The binder covered a largely helical surface of the nucleoid-associated protein Thi970DRAFT_02322 from Thiorhodovibrio. This surface is rich in alanine, methionine and other nonpolar residues, with scattered polar and charged groups and a few adjoining loops. The binder, a 73-residue minibinder, lay against it with two helices.

Target sequence: MIEDLDKILTIAGRMQTEMPALKEKLAATDFTAEAGGGAVSATVNGKLGIVDLKIAEQIRNDPTTDYDLLETLIKAAISAAQAQAADAAAKAMKELTGGMDIAEG

Starting binder sequence: MSKEEKEKREKEREEKIEKAKKKIRKNLKKIEELKKIRKNLPPDSPGASPDLVKRIYEAMDNIYEAFKEILNA

Predicted starting complex, target first:
Amino acid sequence: MIEDLDKILTIAGRMQTEMPALKEKLAATDFTAEAGGGAVSATVNGKLGIVDLKIAEQIRNDPTTDYDLLETLIKAAISAAQAQAADAAAKAMKELTGGMDIAEG
Amino acid sequence: MSKEEKEKREKEREEKIEKAKKKIRKNLKKIEELKKIRKNLPPDSPGASPDLVKRIYEAMDNIYEAFKEILNA
């Protein structure tokens, strides 16, 4: 009981000290992912804004481009970049909480 | 402050801390569940991915607020 409270208070102190800076760092971080072997590259930030989207010159200059496939690759690249942002946020939270076991038992 | 008032304040503090701990556990578990759902989504399901990321950030904020509640209890 007392040790459990001491652990919680220690982690809470770290949260108060480190969490604001962590949120700012995540918001300023860009996450980039590719789809189609590099045909599409998407960059998002930690606030889920799309920062950049690039289509390879070979695709842009090819008059036979399958635009349905291109749309799918664009969605996949954006989704993958957003997944990286989610993984970074979740990992940072786990590290900041010290892997805290707050289970009832 | 009377003995009765001191005991009431301590009980209220303990209740605040326990409520905040439950909130932290709920949101940590939600982050794990959302990570699992995201891993199982097809790569071309972009509509679900932004919503899942927003929900993870919301759970993080809920955890942060709950820890602040513990410090202020």
């Amino acid at each position: 009981m007392i040790e459990d409270l001491d652990k919680i208070l220690t982690i809470a102190g770290r949260m108060q000290t480190e969490m604001p800076a962590l949120k700012e760092k995540l918001a300023a971080t860009d996450f980039t992912a590719e789809a189609g072997g590099g045909a599409v590259s998407a960059t998002v930030n930690g606030k889920l804004g799309i920062v950049d989207l690039k289509i390879a010159e070979q695709i842009r200059n090819d008059p036979t481009t399958d635009y349905d496939l291109l749309e799918t690759l664009i969605k996949a690249a954006i989704s993958a970049a957003q997944a990286q942002a989610a993984d970074a946020a979740a990992k940072a939270m786990k590290e900041l909480t010290g892997g805290m076991d707050i289970a009832e038992g | 402050m009377s003995k009765e008032e001191k005991e009431k304040r301590e009980k209220e503090r303990e209740e605040k801390i326990e409520k905040a701990k439950k909130k932290i556990r709920k949101n940590l578990k939600k982050i794990e569940e959302l990570k699992k759902i995201r891993k199982n989504l097809p790569p071309d399901s972009p509509g679900a991915s932004p919503d899942l990321v927003k929900r993870i950030y919301e759970a993080m904020d809920n955890i942060y607020e709950a820890f602040k509640e513990i410090l202020n209890a």

All structures and binding effects here were computed, and confirming them would take experiments.

## Step 1: K68L

Lys68, on the binder's second helix, had no stable target contact. Changing it to leucine left predicted binding about the same. The leucine reached target Gln16, apparently to little benefit, and the starting sequence remained the working design.

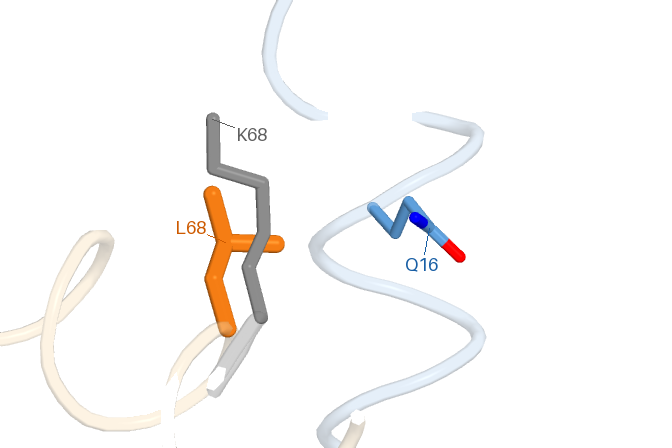
K68L beside target Gln16, with the old side chain gray, the new one orange and the target blue. Each close-up shows one of several predicted models, with close polar atoms joined by dashes; the text follows the consensus of the predictions, so the two can differ.

## Step 2: E18K

Glu18, on the binder's first helix, also lacked a lasting partner. Reversing its charge was predicted to be harmless but no help, and was not kept. The lysine touched Gly105 at the target's very end, which probably offered little to grip.

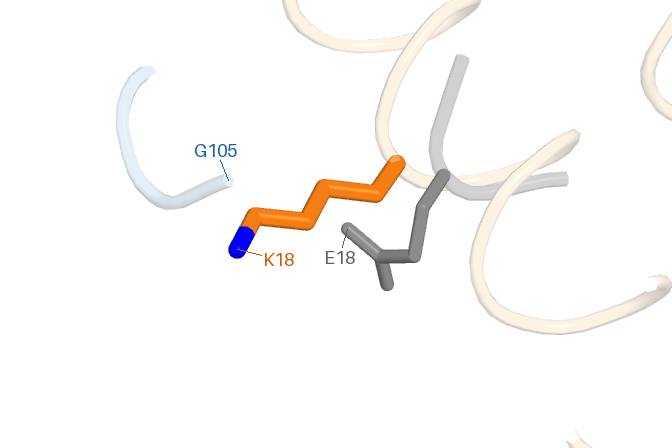
E18K with target Gly105.

## Step 3: K21E

The binder's first-helix Lys21 rested against target Ile102. Glutamate came out level in the prediction and was set aside. It met target Ile8 instead, while binder Ile24 shifted from target Ile102 to Met100, suggesting an even trade.

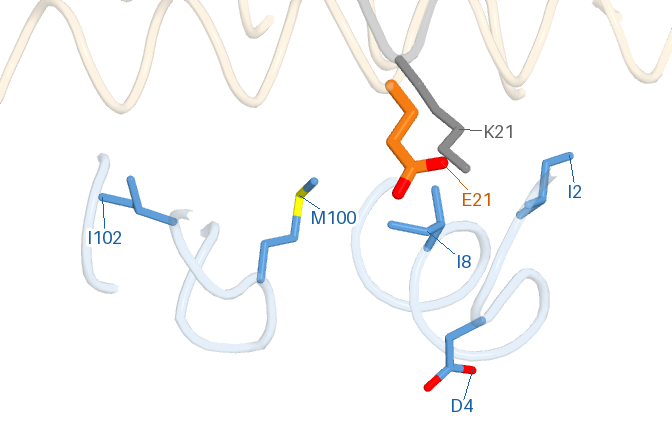
K21E among target Ile2, Asp4, Ile8, Met100 and Ile102.

## Step 4: I56M

Ile56, on the binder's second helix, only grazed target Ala86. The predicted effect of methionine was neutral, so isoleucine stayed. The longer side chain lay against target Ala86 and Ala90, showing that added contact need not improve a design.

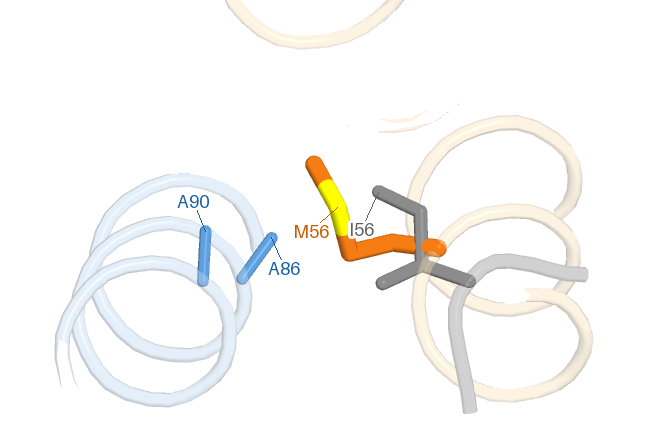
I56M with target Ala86 and Ala90.

## Step 5: D61K

The binder's second-helix Asp61 formed a salt bridge with target Lys23. With lysine there, predicted binding was weaker, and the change was dropped. The variant could not be placed reliably on the target, plausibly because an attraction had become a repulsion between two positive charges.

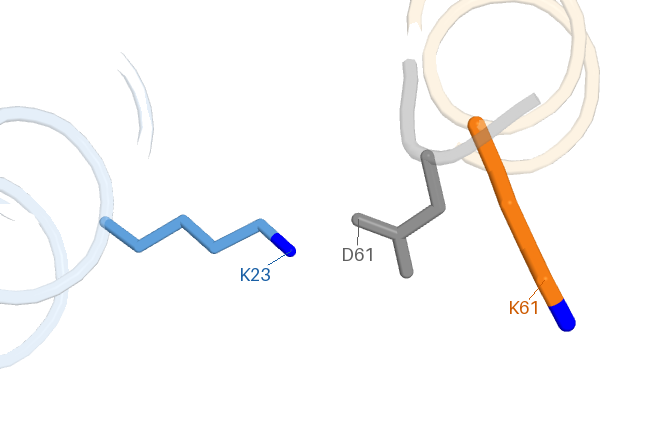
D61K with target Lys23.

## Step 6: M60I+F67K+I70F

Along the binder's second helix, Met60 touched target Met19, Ala89 and Met93; Phe67 sat among target Ile11, Ala12, Met15 and Met100; and Ile70 met target Ile8. The combination was disfavored by the calculation and discarded. No dependable bound structure emerged. Putting lysine into a nonpolar patch may have been costly, but its share could not be separated from the others.

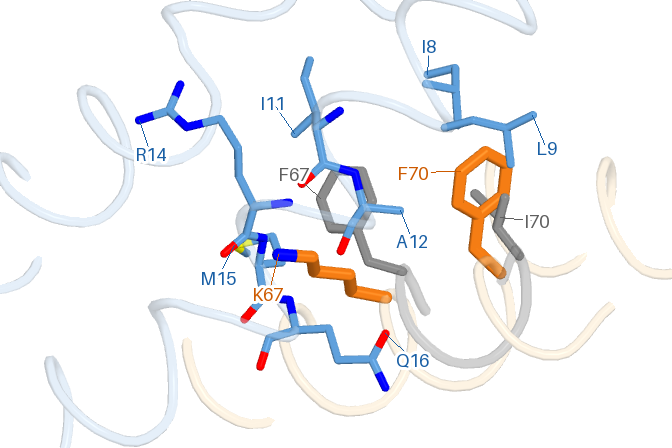
F67K and I70F, overlaid on the earlier design's pose, near target Ile8, Ile11, Ala12 and Met15.

## Step 7: V53T

Val53, early in the binder's second helix, contacted target Leu48, Gln82 and Ala86. Threonine made predicted binding far stronger and entered the working design. It retained the Leu48 and Gln82 contacts, while binder Pro50 gained target Ser79 and binder Met60 gained target Ala90. Threonine resembles valine in shape but carries a hydroxyl, which may suit this partly polar spot, although the contacts did not explain so large a gain.

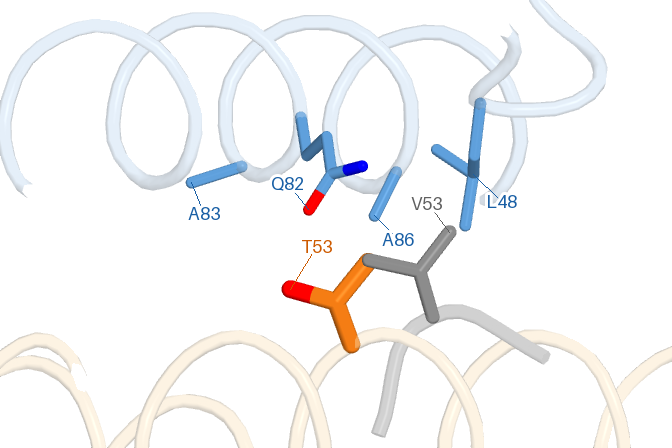
V53T among target Leu48, Gln82, Ala83 and Ala86.

## Step 8: R38G

In the new working design, the binder's first-helix Arg38 lay against target Ala83 and formed a salt bridge with Asp87. Glycine came out far behind in the prediction and was rejected. Both interactions vanished, and binder Pro46 and Pro50 lost contacts too. Losing the charge pair probably mattered, and glycine may also have loosened the helix.

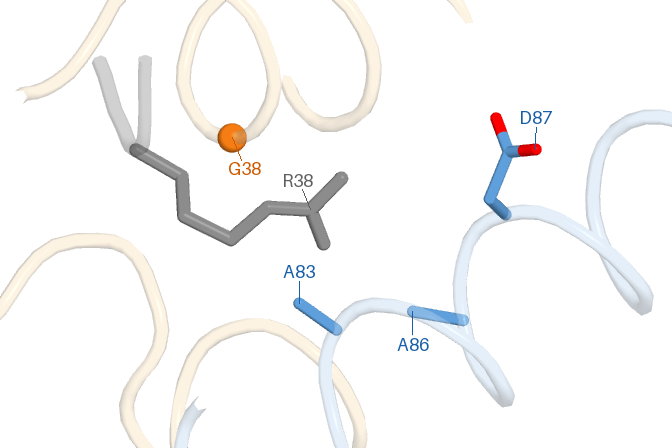
R38G with target Ala83, Ala86 and Asp87.

## Step 9: R38F+Y57F+D61K

Binder Arg38 and Asp61 paired with target Asp87 and Lys23, respectively. Binder Tyr57, on the second helix, hydrogen-bonded to the target backbone at Gly46 and Ala85. The predicted effect of replacing all three was strongly negative, so they stayed. The variant's placement was uncertain. It lacked the groups for both salt bridges and the tyrosine's hydrogen bonds, a likely cumulative loss, though only D61K had been tried alone.

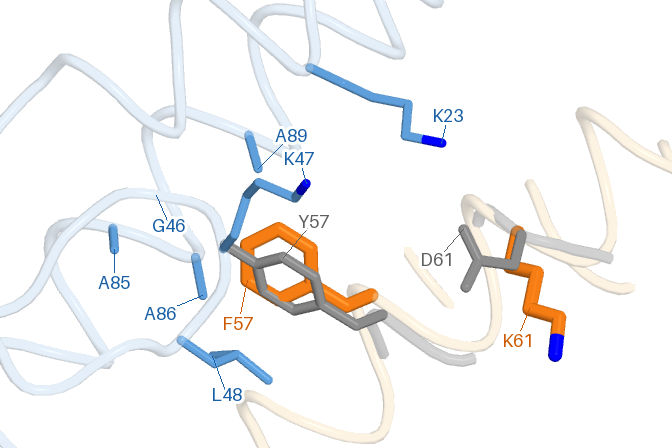
Y57F and D61K near target Lys23, Gly46, Leu48 and Ala85.

## Step 10: S49N

Ser49, near the start of the binder's second helix, brushed target Ser79. Asparagine made no appreciable difference to predicted binding and was not adopted. It touched Ser79 just as lightly, so the larger polar group seemed to add nothing.

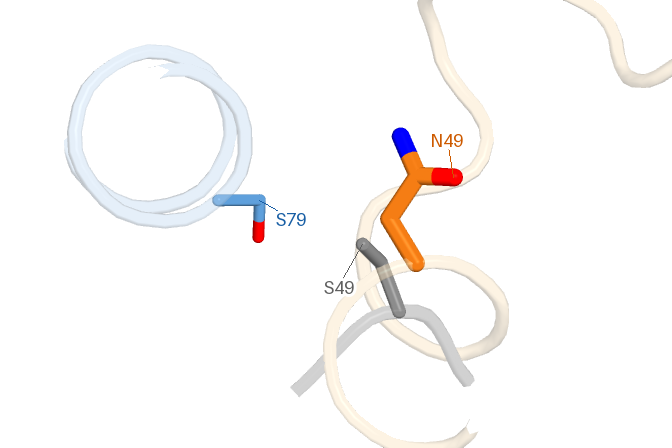
S49N beside target Ser79.

## Step 11: M60F

Binder Met60 now nestled against target Ala89, Ala90 and Met93. Phenylalanine was predicted to be very harmful and was turned down. Of those partners it kept only Met93, suggesting that a rigid ring could not follow the surface as flexible methionine did.

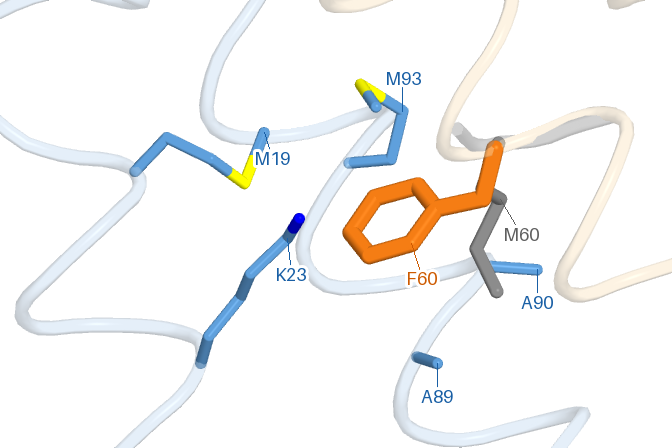
M60F among target Met19, Lys23, Ala89, Ala90 and Met93.

## Step 12: S49I

Binder Ser49 still made only glancing contact with target Ser79. Isoleucine was favored by the calculation and joined V53T in the working design. It settled against Ser79, although binder Pro46 lost target Lys75. Given the neutral result with asparagine, nonpolar bulk probably counted for more than size alone.

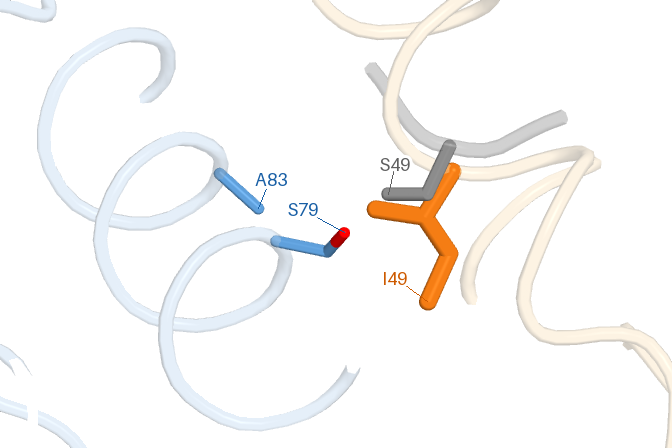
S49I with target Ser79 and Ala83.

## Step 13: P50L+I56G+F67L

On the binder's second helix, Pro50 touched target Ser79, Ile56 skimmed target Ala86, and Phe67 contacted target Ile8, Ile11, Ala12, Met15 and Thr97. Predicted binding was much weaker with the three changes, and none was kept. No trustworthy complex was obtained. A glycine within the helix and a smaller side chain in the nonpolar patch were plausible causes, but neither was isolated.

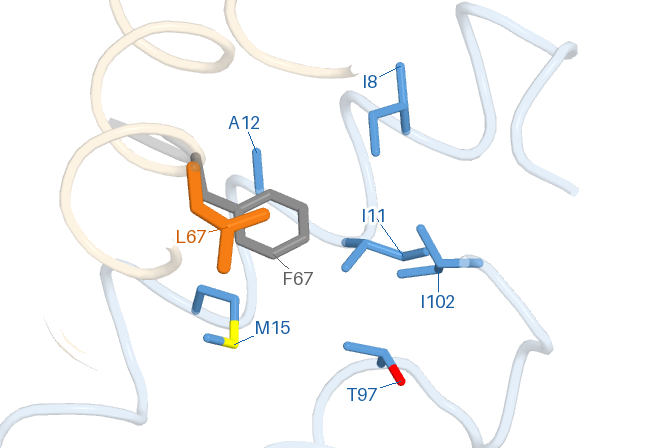
F67L, overlaid on the earlier design's pose, near target Ile8, Ile11, Ala12, Met15 and Thr97.

## Step 14: K21L

Binder Lys21 by now lay just within reach of target Ile8. Leucine had a negative predicted effect, so lysine remained. The leucine pressed against Ile8, while binder Ile17 left target Leu5 for Ile2. Since glutamate had been tolerated earlier, this position may prefer a polar residue, or the rearrangement may have been costly.

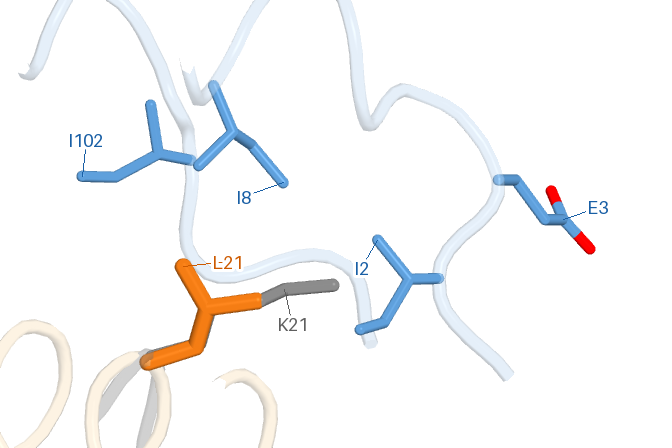
K21L among target Ile2, Glu3, Ile8 and Ile102.

## Step 15: K35Q

The binder's first-helix Lys35 lightly touched target Asp87 and Ala90. Glutamine came out behind in the prediction, leaving the working design unchanged. It hydrogen-bonded to Asp87 and rested on Ala90, but contacts shifted elsewhere, including the loss of binder Ile17's hold on target Leu5. Those shifts, or the missing positive charge near Asp87, may have outweighed the new bond.

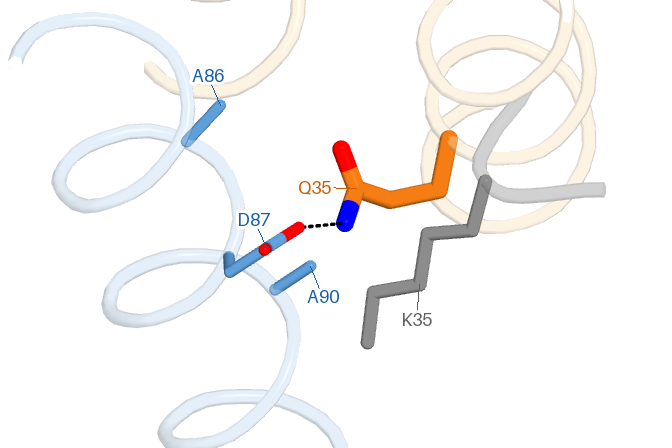
K35Q with target Ala86, Asp87 and Ala90.

## Step 16: R9K+K35Q+P50A

In the binder, first-helix Arg9 had no persistent target contact, Lys35 grazed target Asp87 and Ala90, and Pro50 leaned on target Ser79. Together the three changes came out ahead in the prediction and were kept. Binder Lys9 had no stable partner either, Gln35 hydrogen-bonded to target Asp87 and touched Ala86 and Ala90, and binder Ala50 skimmed target Leu48 and Gln82. The backbone of binder Pro43 gained a hydrogen bond to target Ser79.

Because K35Q alone had been disfavored, the gain appeared to need at least one of its companions. Replacing the proline may have let the nearby loop settle, but no variant tested that separately.

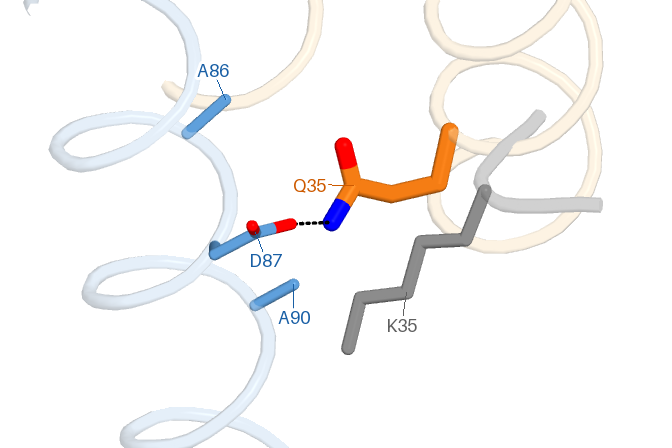
K35Q in the combined variant, with target Ala86, Asp87 and Ala90.

## The resulting design and what the target favored

The best design carried R9K+K35Q+S49I+P50A+V53T. Its predicted binding was far stronger than that of the start, and its interface was modelled with confidence.

Final binder sequence: MSKEEKEKKEKEREEKIEKAKKKIRKNLKKIEELQKIRKNLPPDSPGAIADLTKRIYEAMDNIYEAFKEILNA

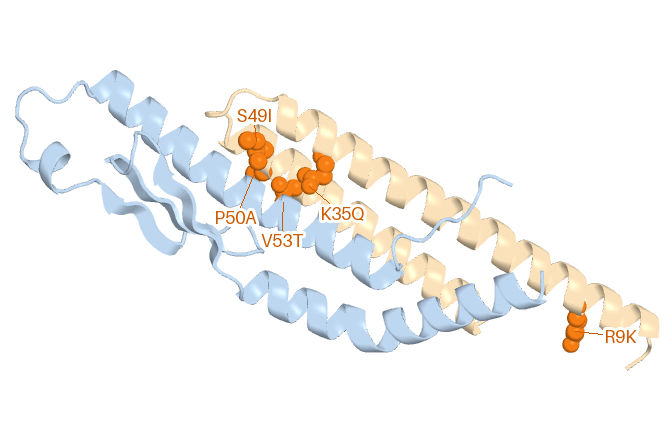
The final complex, with the target pale blue, the binder pale orange and the changed side chains as orange spheres.

The predictions favored a nonpolar face on the binder's second helix. Flexible Met60 lay against target Met19, Ala89 and Met93, and aromatic Phe67 covered the patch around target Ile11, Ala12 and Met15, though it was only ever changed in combination. Binder Ile63, Tyr64, Ile70 and Leu71 extended this face but were not tested individually.

Around it, the calculations favored complementary charges: binder Arg38 opposite target Asp87, and binder Asp61 opposite target Lys23. Binder Tyr57 added a hydrogen bond to the target backbone at Gly46. The clearest single gains came near target Ser79 and Gln82, from nonpolar isoleucine at binder position 49 and small, hydroxyl-bearing threonine at 53.

In the binder, the predictions argued against glycine at 38, a positive charge at 61, phenylalanine at 60 and leucine at 21. Glutamine at 35 was favored only alongside R9K+P50A, so a new hydrogen bond was not in itself enough to strengthen predicted binding.